# An antibody Fv against Rhizobium NapD

Target, the chaperone NapD from Rhizobium: MVDAPAVWHISSAVVVAHPARAVEVAATIARFPDVEVHAVSGSKIVIVIEGERLGALGDRLIEISALAGVVSANMVFEQTMPQENTP

Starting Fv, with VH and VL each numbered sequentially: VH: EVQLVESGGDLVKPGGSLKLSCAASGFTFSEYDMSWVRQTPDKRLEWVATISYNGLQQYYPDTVKGRFTISRDNAKNTLYLQMSSLKSEDTAMYYCTRLHTEDGVPTDDFDYWGQGTSVTVSS VL: NIMMTQSPSSLAVSAGEKVTMNCKSSQSLVQKITGKNFLAWYQQKPGQSPKLLIYWASTRYSGVPDRFTGSGSGTDFTLTISSVQTEDLAVYYCHQSLRFDQLTFGGGTKLEIK

This is the structural model for those sequences.
């Protein structure tokens, strides 16, 4: 039987934080299970969120935007792809 | 001054259900993430569930995911744990815990613990 | 899941002696962004709930005596009690909190006072 591919969603986002709190905010964001912090530069934090359900990515961005020290959190790129080889 | 008081622990049969409560006082409950941690009879500690301060995010280990639901009522300063499909492995002392923050950053370390409420799952 | 192994499982010392106990994780607990190790130590005296002693590997929680020192980084961590007091009789647990959905404890080290 040929594998039916599951779908996988990847979003990149830019989180804008108060500059004095950017490292603190990035540290909190990095602890979310579905998030990787790719860069921190001044007030800007570049993140990648990924998972099986697109709604979960949106929910995570809403939670990040509500963190203390966050000015905004905006998706800048989104991709959906088939997931190779089931475990 | 910070107080966490658990209740609702009981003897239940396998497959049964139970709802634990934790009354919080001495701090602004709605500002803190909260957790349940259990201690099994062999004295091992196991994290059970975490809920964010606003109740919008919940986290569970695989051992209880789908069977346990953490919730909170910020108007009543109360944390809950709804347990279902209980197994003998769920026998433990259940602690209500507050997550520590440092300068507004969560450390996810449990800085206050209640006295615990005992749950026994036995046929 | 990140496995946490504590050693020894138990030890007994006389009051005033120095005690060292170890905690090892199966993965690094360093968060690269901050350089912080997400490792905590808890004390549980007989008949009591656990109490937080140390967080971020080496930061004492409020009210914890100076004789308790946390050290180590990455995968290897140590709790040291420089001069053990009789009230330090307890089980000591290490705990990792690197990600919000994976919180694990070590099996504990039981400290007895001769």
């Amino acid at each position: 039987m040929v594998d039916a591919p599951a779908v996988w969603h990847i979003s990149s986002a830019v989180v804008v934080a108060h500059p004095a709190r950017a490292v603190e905010v990035a540290a909190t964001i990095a602890r979310f299970p579905d998030v990787e912090v790719h860069a921190v530069s001044g007030s800007k934090i570049v993140i990648v969120i990924e998972g099986e359900r697109l709604g979960a990515l949106g929910d995570r961005l809403i939670e990040i935007s509500a963190l203390a020290g966050v000015v905004s959190a905006n998706m800048v790129f989104e991709q959906t792809m088939p997931q190779e080889n089931t475990p | 001054e910070v107080q966490l008081v658990e209740s609702g622990g009981d003897l239940v049969k396998p497959g049964g259900s139970l709802k634990l409560s934790c009354a919080a006082s001495g701090f602004t409950f709605s500002e803190y993430d909260m957790s349940w941690v259990r201690q099994t009879p062999d004295k091992r500690l196991e994290w059970v569930a975490t809920i964010s301060y606003n109740g919008l995010q919940q986290y569970y280990p695989d051992t209880v995911k789908g069977r346990f639901t953490i919730s909170r009522d910020n108007a009543k300063n109360t944390l809950y744990l709804q347990m279902s499909s209980l197994k003998s492995e769920d026998t433990a002392m259940y602690y209500c815990t507050r997550l520590h923050t440092e300068d507004g950053v969560p450390t996810d370390d449990f800085d206050y613990w209640g006295q615990g409420t005992s749950v026994t799952v036995s046929s | 899941n990140i496995m946490m192994t504590q050693s020894p499982s138990s030890l007994a010392v006389s009051a005033g002696e120095k005690v060292t106990m170890n905690c090892k994780s199966s993965q690094s607990l360093v968060q690269k962004i901050t350089g912080k190790n997400f490792l905590a130590w808890y004390q549980q005296k007989p008949g009591q709930s656990p109490k937080l002693l140390i967080y971020w590997a080496s930061t004492r929680y409020s009210g914890v005596p100076d004789r308790f020192t946390g050290s180590g980084s990455g995968t290897d961590f140590t709790l040291t009690i420089s001069s053990v007091q009789t009230e330090d009789l307890a089980v000591y647990y290490c705990h990792q909190s690197l990600r919000f959905d994976q919180l694990t404890f070590g099996g504990g080290t039981k400290l007895e006072i001769k």

All structures and outcomes described here came from computation, and none was measured in an experiment.

## The loops around target Arg31 and Ala27

The first variant, with glycine in place of VH Asp108 and proline in place of VL Phe100, was predicted to bind more weakly than the starting design, which remained the incumbent. Asp108 had formed a salt bridge with target Arg31, while Phe100 lay against target Arg31 and Phe32 and shared a backbone hydrogen bond with the arginine. The variant could not be placed reliably. Proline, lacking a backbone NH, was a plausible cause, but the changes were not separated.

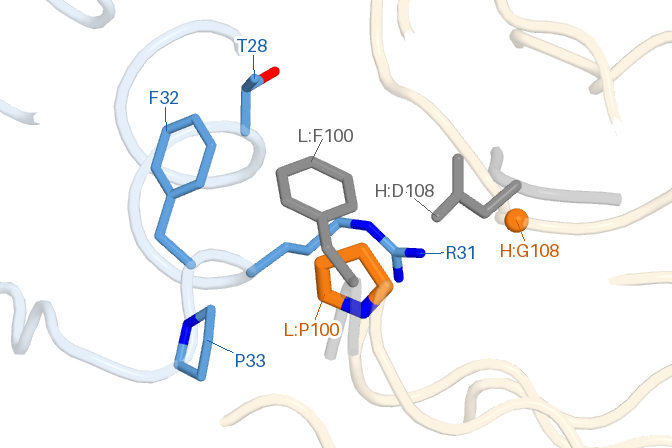
Proline in place of VL Phe100 and glycine in place of VH Asp108 near target Arg31 and Phe32, with old side chains gray, new ones orange and target residues blue. Throughout, dashed lines are the polar contacts of just the one model drawn; a bond that most other predictions lack is treated as absent in the text.

Asparagine in place of VL Thr34, with tyrosine in place of VL Phe38, tightened predicted binding, and both were kept. Thr34 had only grazed target Ala27; asparagine rested against it and hydrogen-bonded to target Glu24. Either ring at VL 38 lay against target Arg31, and nearby hydrogen bonds were both gained and lost. The amide's reach to Glu24 may have helped, though the gain belonged to the pair.

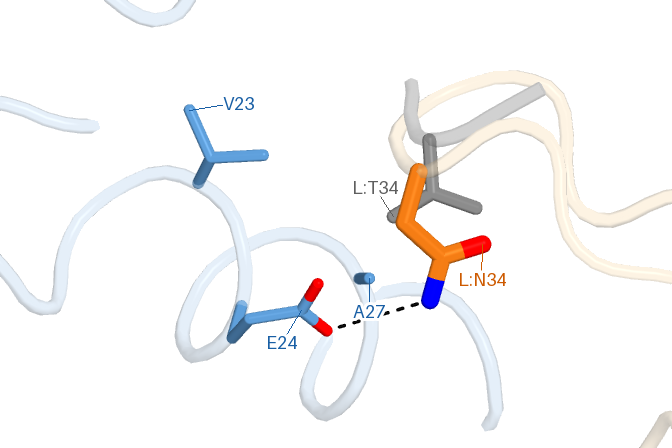
Asparagine in place of VL Thr34, beside target Val23, Glu24 and Ala27.

## CDR-H2 at target Glu63 and Ala66

With threonine in place of VH Asn54, the next variant was predicted to bind more tightly and became the incumbent. A marginal contact with target Ala66 gave way to a hydrogen bond with target Glu63, whose carboxylate is a natural partner for a hydroxyl. Elsewhere, VH Leu56 settled against target Ile62, and the backbone of VH Asp103 bonded to target Arg21.

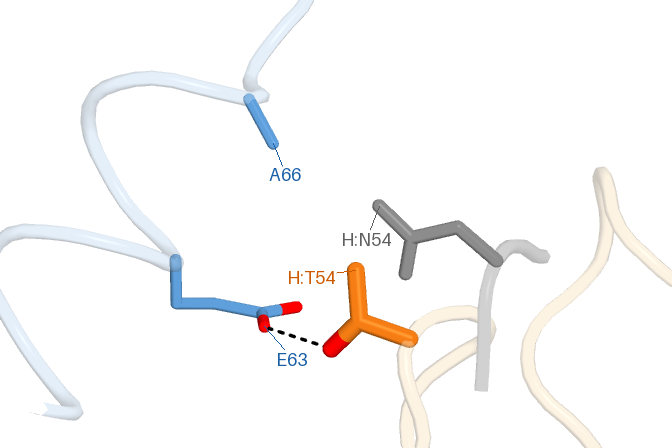
Threonine in place of VH Asn54, with target Glu63 and Ala66.

Lysine in place of VH Tyr53 gave tighter predicted binding and was carried forward. Both residues hydrogen-bonded to the backbone of target Ala66, but lysine also packed against that residue. Its flexible chain may have fitted the helix end better, and its charge may have suited nearby target Glu63.

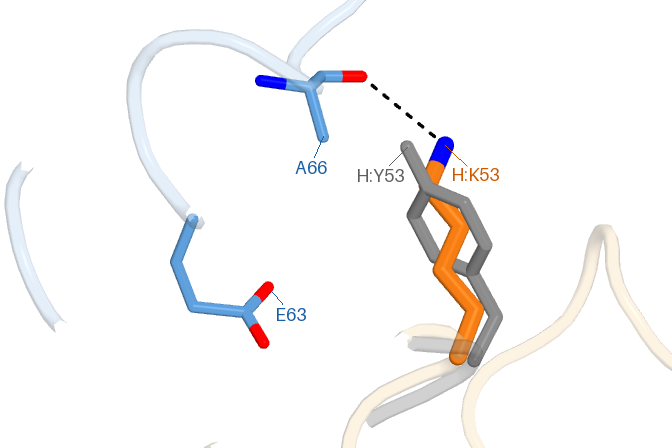
Lysine in place of VH Tyr53, near target Glu63 and Ala66.

## Contacts along the target helices and the Pro33 loop

A variant combining threonine in place of VL Lys36 with tryptophan in place of VL Phe100 was predicted to bind more weakly and was dropped. Threonine gave up the lysine's salt bridge to target Glu24. Tryptophan retained the contacts with target Arg31 and Phe32 but not Thr28, and neighbouring VL Arg99 lost contacts too. The missing charge, the bulkier ring or both could have been responsible.

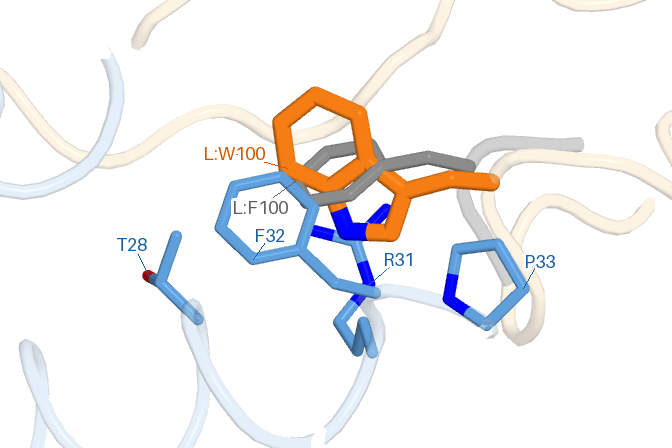
Tryptophan in place of VL Phe100, among target Thr28, Arg31, Phe32 and Pro33.

Lysine in place of VH Ser52, tyrosine in place of VH Val105 and asparagine in place of VL Ile33 together made predicted binding far weaker, so the incumbent stood. Ser52 had hydrogen-bonded to target Glu63, Val105 had touched target Glu24, and Ile33 had covered target Ala26, Ala27 and Val37. No dependable complex emerged, leaving crowding by the larger residues and loss of nonpolar packing as conjectures.

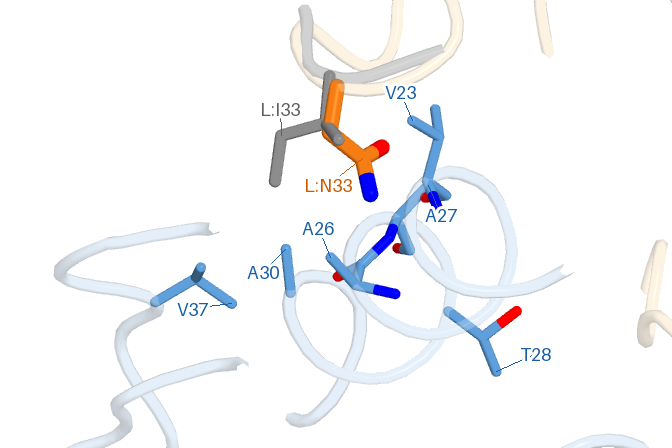
Asparagine in place of VL Ile33, overlaid on the incumbent's pose beside target Ala26, Ala27 and Val37.

Glycine in place of VH Asp103 plus lysine in place of VL Arg99 left predicted binding about the same, and neither was adopted. Glycine lost the salt bridge and backbone hydrogen bond to target Arg21. Lysine still lay against target Arg31, bonding to the target backbone at Ala30 instead of Pro33. Unless the changes offset each other, the Arg21 contacts probably contributed little.

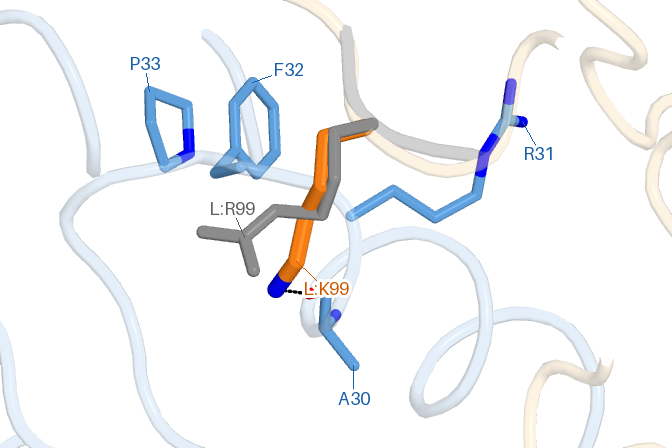
Lysine in place of VL Arg99, alongside target Ala30 through Pro33.

The variant carrying aspartate in place of VH Leu56 and leucine in place of VL Asp101 was predicted to bind far more weakly and was discarded. Leu56 had rested on target Ile62, and Asp101 on target Pro33. The new arrangement was too uncertain to read. A carboxylate near target Asp59 and Glu63 could have replaced hydrophobic contact with repulsion, although the VL change may also have mattered.

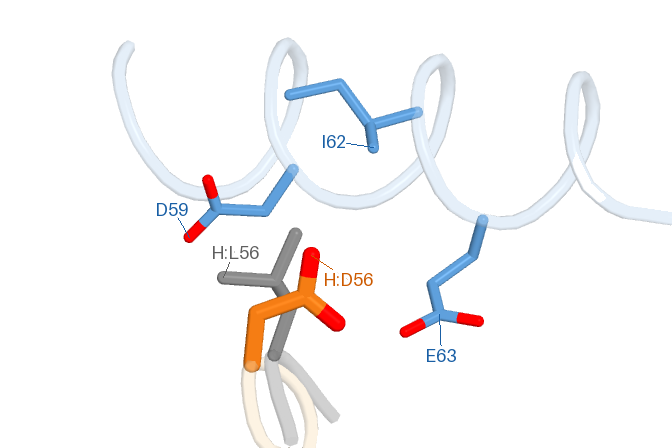
Aspartate in place of VH Leu56, overlaid on the incumbent's pose near target Asp59, Ile62 and Glu63.

Asparagine in place of VL Arg99 made little difference to predicted binding, and arginine stayed. The shorter residue only brushed target Ala30 and Arg31, giving up the packing against Arg31 and the hydrogen bond to the backbone of target Pro33. This suggested that the arginine's contacts brought little net benefit.

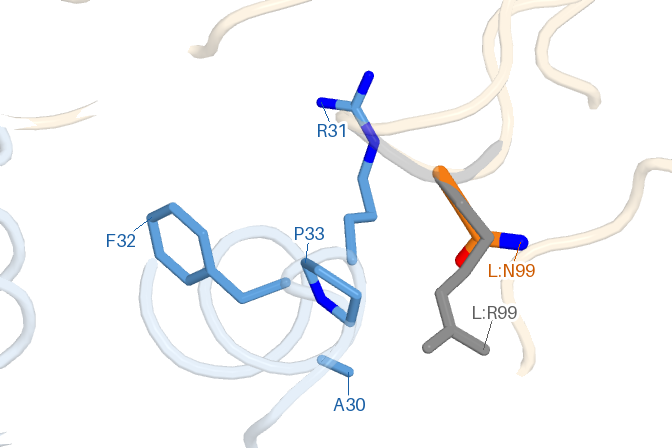
Asparagine in place of VL Arg99, facing target Ala30 through Pro33.

With leucine in place of VH Val105, the Fv was predicted to bind more tightly and took over as incumbent. Valine had met only target Glu24, whereas leucine also reached target Val25, Leu67 and Ala68. Fuller coverage of this nonpolar patch probably explained the gain. Hydrogen bonds around target Arg31 rearranged, and the improvement came despite lost salt bridges from VH Asp103 to target Arg21 and VH Asp108 to target Arg31.

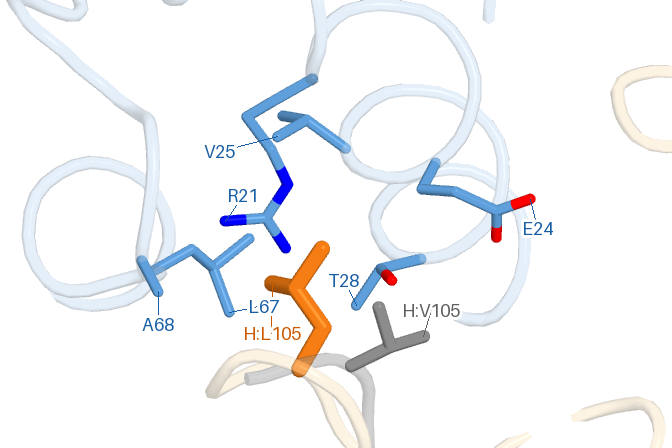
Leucine in place of VH Val105, among target Glu24, Val25, Leu67 and Ala68.

## The surroundings of target Arg60, Glu63 and Arg31

Serine in place of VH Gln57, glycine in place of VH Asp108 and valine in place of VL Gln31 yielded tighter predicted binding, and all were retained. Gln57 had hydrogen-bonded to target Arg60 and leaned on target Glu63; serine bonded to both. Valine kept the contact with target Ala27 and added target Arg31, which VH 108 scarcely reached before or after. A close approach of like charges, VH Asp33 and target Glu63, also disappeared. No single change could be credited.

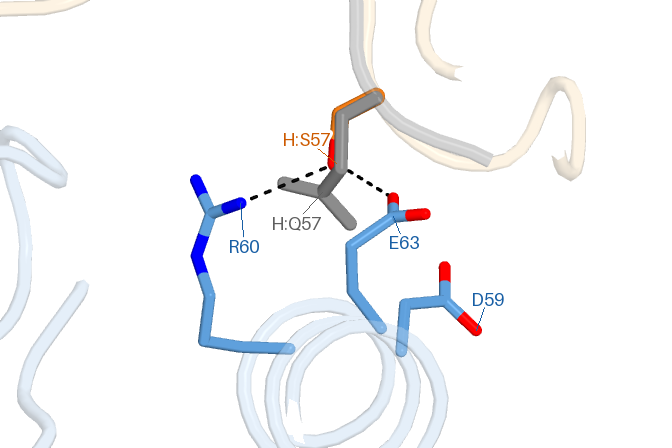
Serine in place of VH Gln57, with target Asp59, Arg60 and Glu63.

Aspartate in place of VH Ser52, leucine in place of VH Thr107 and tyrosine in place of VL Phe100 produced a variant predicted to bind more weakly, which was set aside. Aspartate put a negative charge beside target Glu63, and the hydrogen bonds from VH 52 and VH Thr54 to that glutamate vanished. Leucine preserved the backbone bond to target Arg31, while tyrosine added a bond to Arg31 but lost contact with target Thr28. Repulsion seemed a likely contributor, though it was not tested alone.

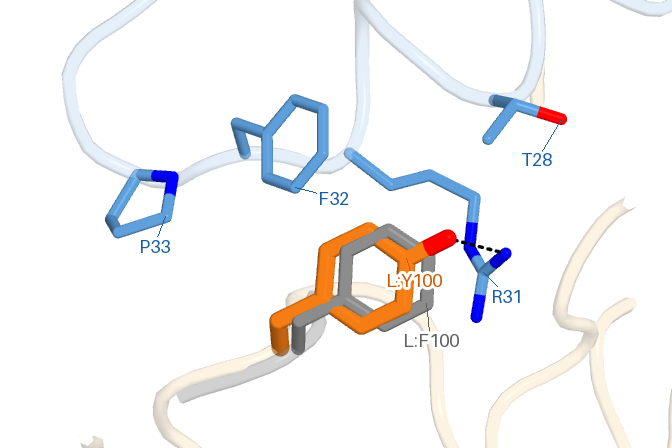
Tyrosine in place of VL Phe100, beside target Thr28, Arg31, Phe32 and Pro33.

With glutamate in place of VL Ser97, predicted binding was essentially unchanged, and the incumbent stood. Glutamate kept the backbone hydrogen bond to target Arg31 and added a salt bridge, but VH Thr107 lost its own bond to that arginine. This trade, or the cost of stripping water from a carboxylate, may have cancelled any benefit.

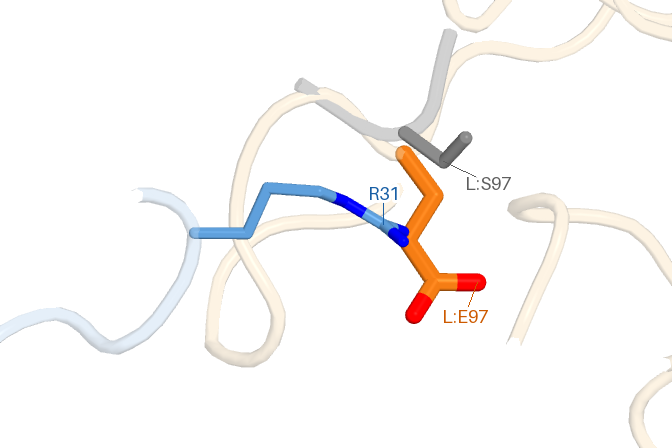
Glutamate in place of VL Ser97, next to target Arg31.

Phenylalanine in place of VH Tyr59 left predicted binding roughly level and was not kept. Removing the hydroxyl removed a hydrogen bond to target Arg60, while the ring stayed on target Pro33 and also met target Phe32. The extra nonpolar contact may have compensated.

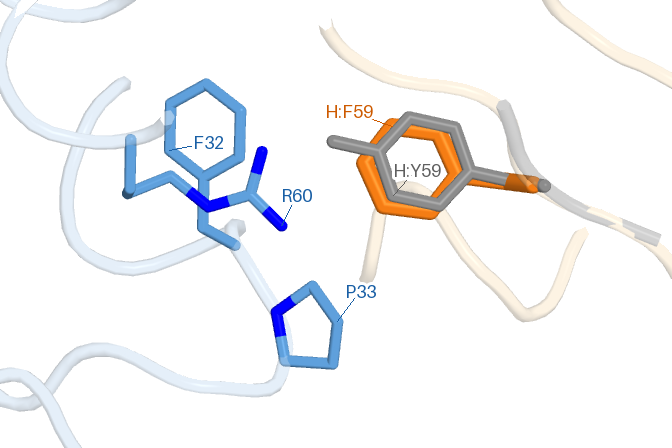
Phenylalanine in place of VH Tyr59, with target Phe32, Pro33 and Arg60.

## CDR-H3 and neighbouring loops

A variant with threonine in place of VH Ser52 and glutamate in place of VH Asp103 was predicted to bind about as tightly as the incumbent and did not replace it. Threonine preserved the hydrogen bond to target Glu63 and added packing there. Glutamate kept the backbone bond to target Arg21 and formed a salt bridge with it. The contacts did not explain the lack of gain.

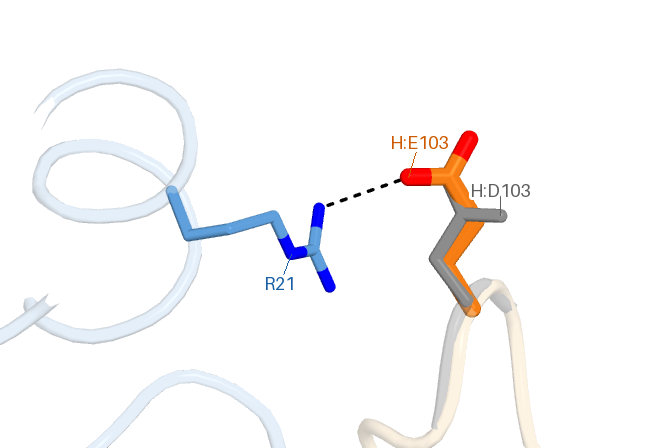
Glutamate in place of VH Asp103, near target Arg21.

Glycine in place of VH Thr101, paired with threonine in place of VL Arg99, had no clear effect on predicted binding, so neither went forward. VH 101 made no lasting target contact in either form. Arg99 had bonded to the target backbone at Ala30, Phe32 and Pro33, whereas threonine merely skimmed target Arg31. Again the long side chain appeared dispensable.

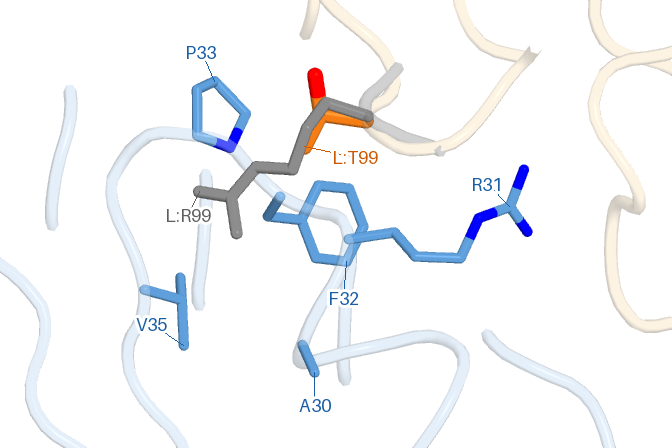
Threonine in place of VL Arg99, near target Ala30 through Pro33 and Val35.

Glutamine in place of VH Thr107 gave much the same predicted binding, and threonine remained. The hydrogen bond to target Arg31 persisted, as might be expected of one made by the backbone. New packing between VH Pro106 and target Leu67 brought no evident advantage.

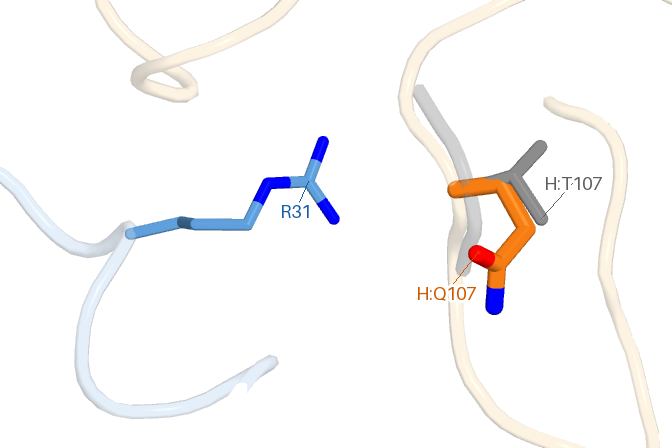
Glutamine in place of VH Thr107, beside target Arg31.

## The interface as a whole

The last incumbent was the best design overall and was predicted to bind far more tightly than the start, with a confidently modelled interface. Its changes were Lys53, Thr54, Ser57, Leu105 and Gly108 in VH, and Val31, Asn34 and Tyr38 in VL.

Final Fv: VH: EVQLVESGGDLVKPGGSLKLSCAASGFTFSEYDMSWVRQTPDKRLEWVATISKTGLSQYYPDTVKGRFTISRDNAKNTLYLQMSSLKSEDTAMYYCTRLHTEDGLPTGDFDYWGQGTSVTVSS VL: NIMMTQSPSSLAVSAGEKVTMNCKSSQSLVVKINGKNYLAWYQQKPGQSPKLLIYWASTRYSGVPDRFTGSGSGTDFTLTISSVQTEDLAVYYCHQSLRFDQLTFGGGTKLEIK

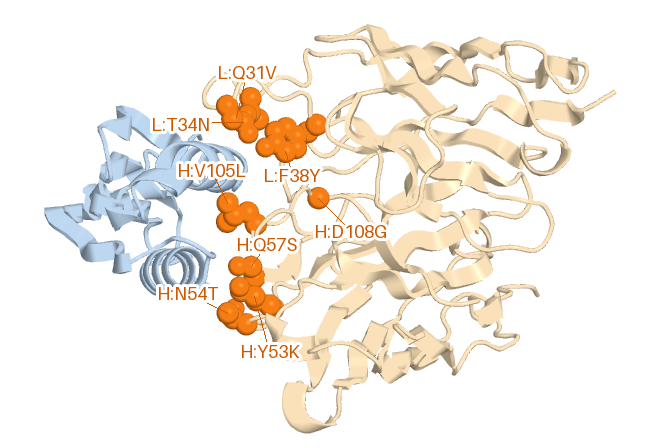
The final complex, with NapD pale blue, the Fv pale orange and side chains that differ from the start as orange spheres.

The predictions favored enclosing target Arg31 with backbone hydrogen bonds from VH 106 and 107 and VL 97, 98 and 100, and with packing from VL Val31, Tyr38 and Phe100. Around target Glu63, they favored small hydroxyl side chains at VH 52, 54 and 57, with lysine at VH 53 against target Ala66. Aliphatic residues occupied the nonpolar patches: VH Leu105 at target Val25, Leu67 and Ala68, VH Leu56 at target Ile62, and VL Ile33 at target Ala26 and Val37. VL Asn34 and Lys36 supplied polar partners for target Glu24, and either tyrosine or phenylalanine served at VH 59.

Added salt bridges to target Arg21 or Arg31 offered no clear predicted gain, and VL 99 tolerated shorter residues. The predictions argued against acidic residues at VH 52 or 56, lysine at VH 52, asparagine at VL 33 and replacement of VL Phe100, although each of these warnings rested on variants with more than one change.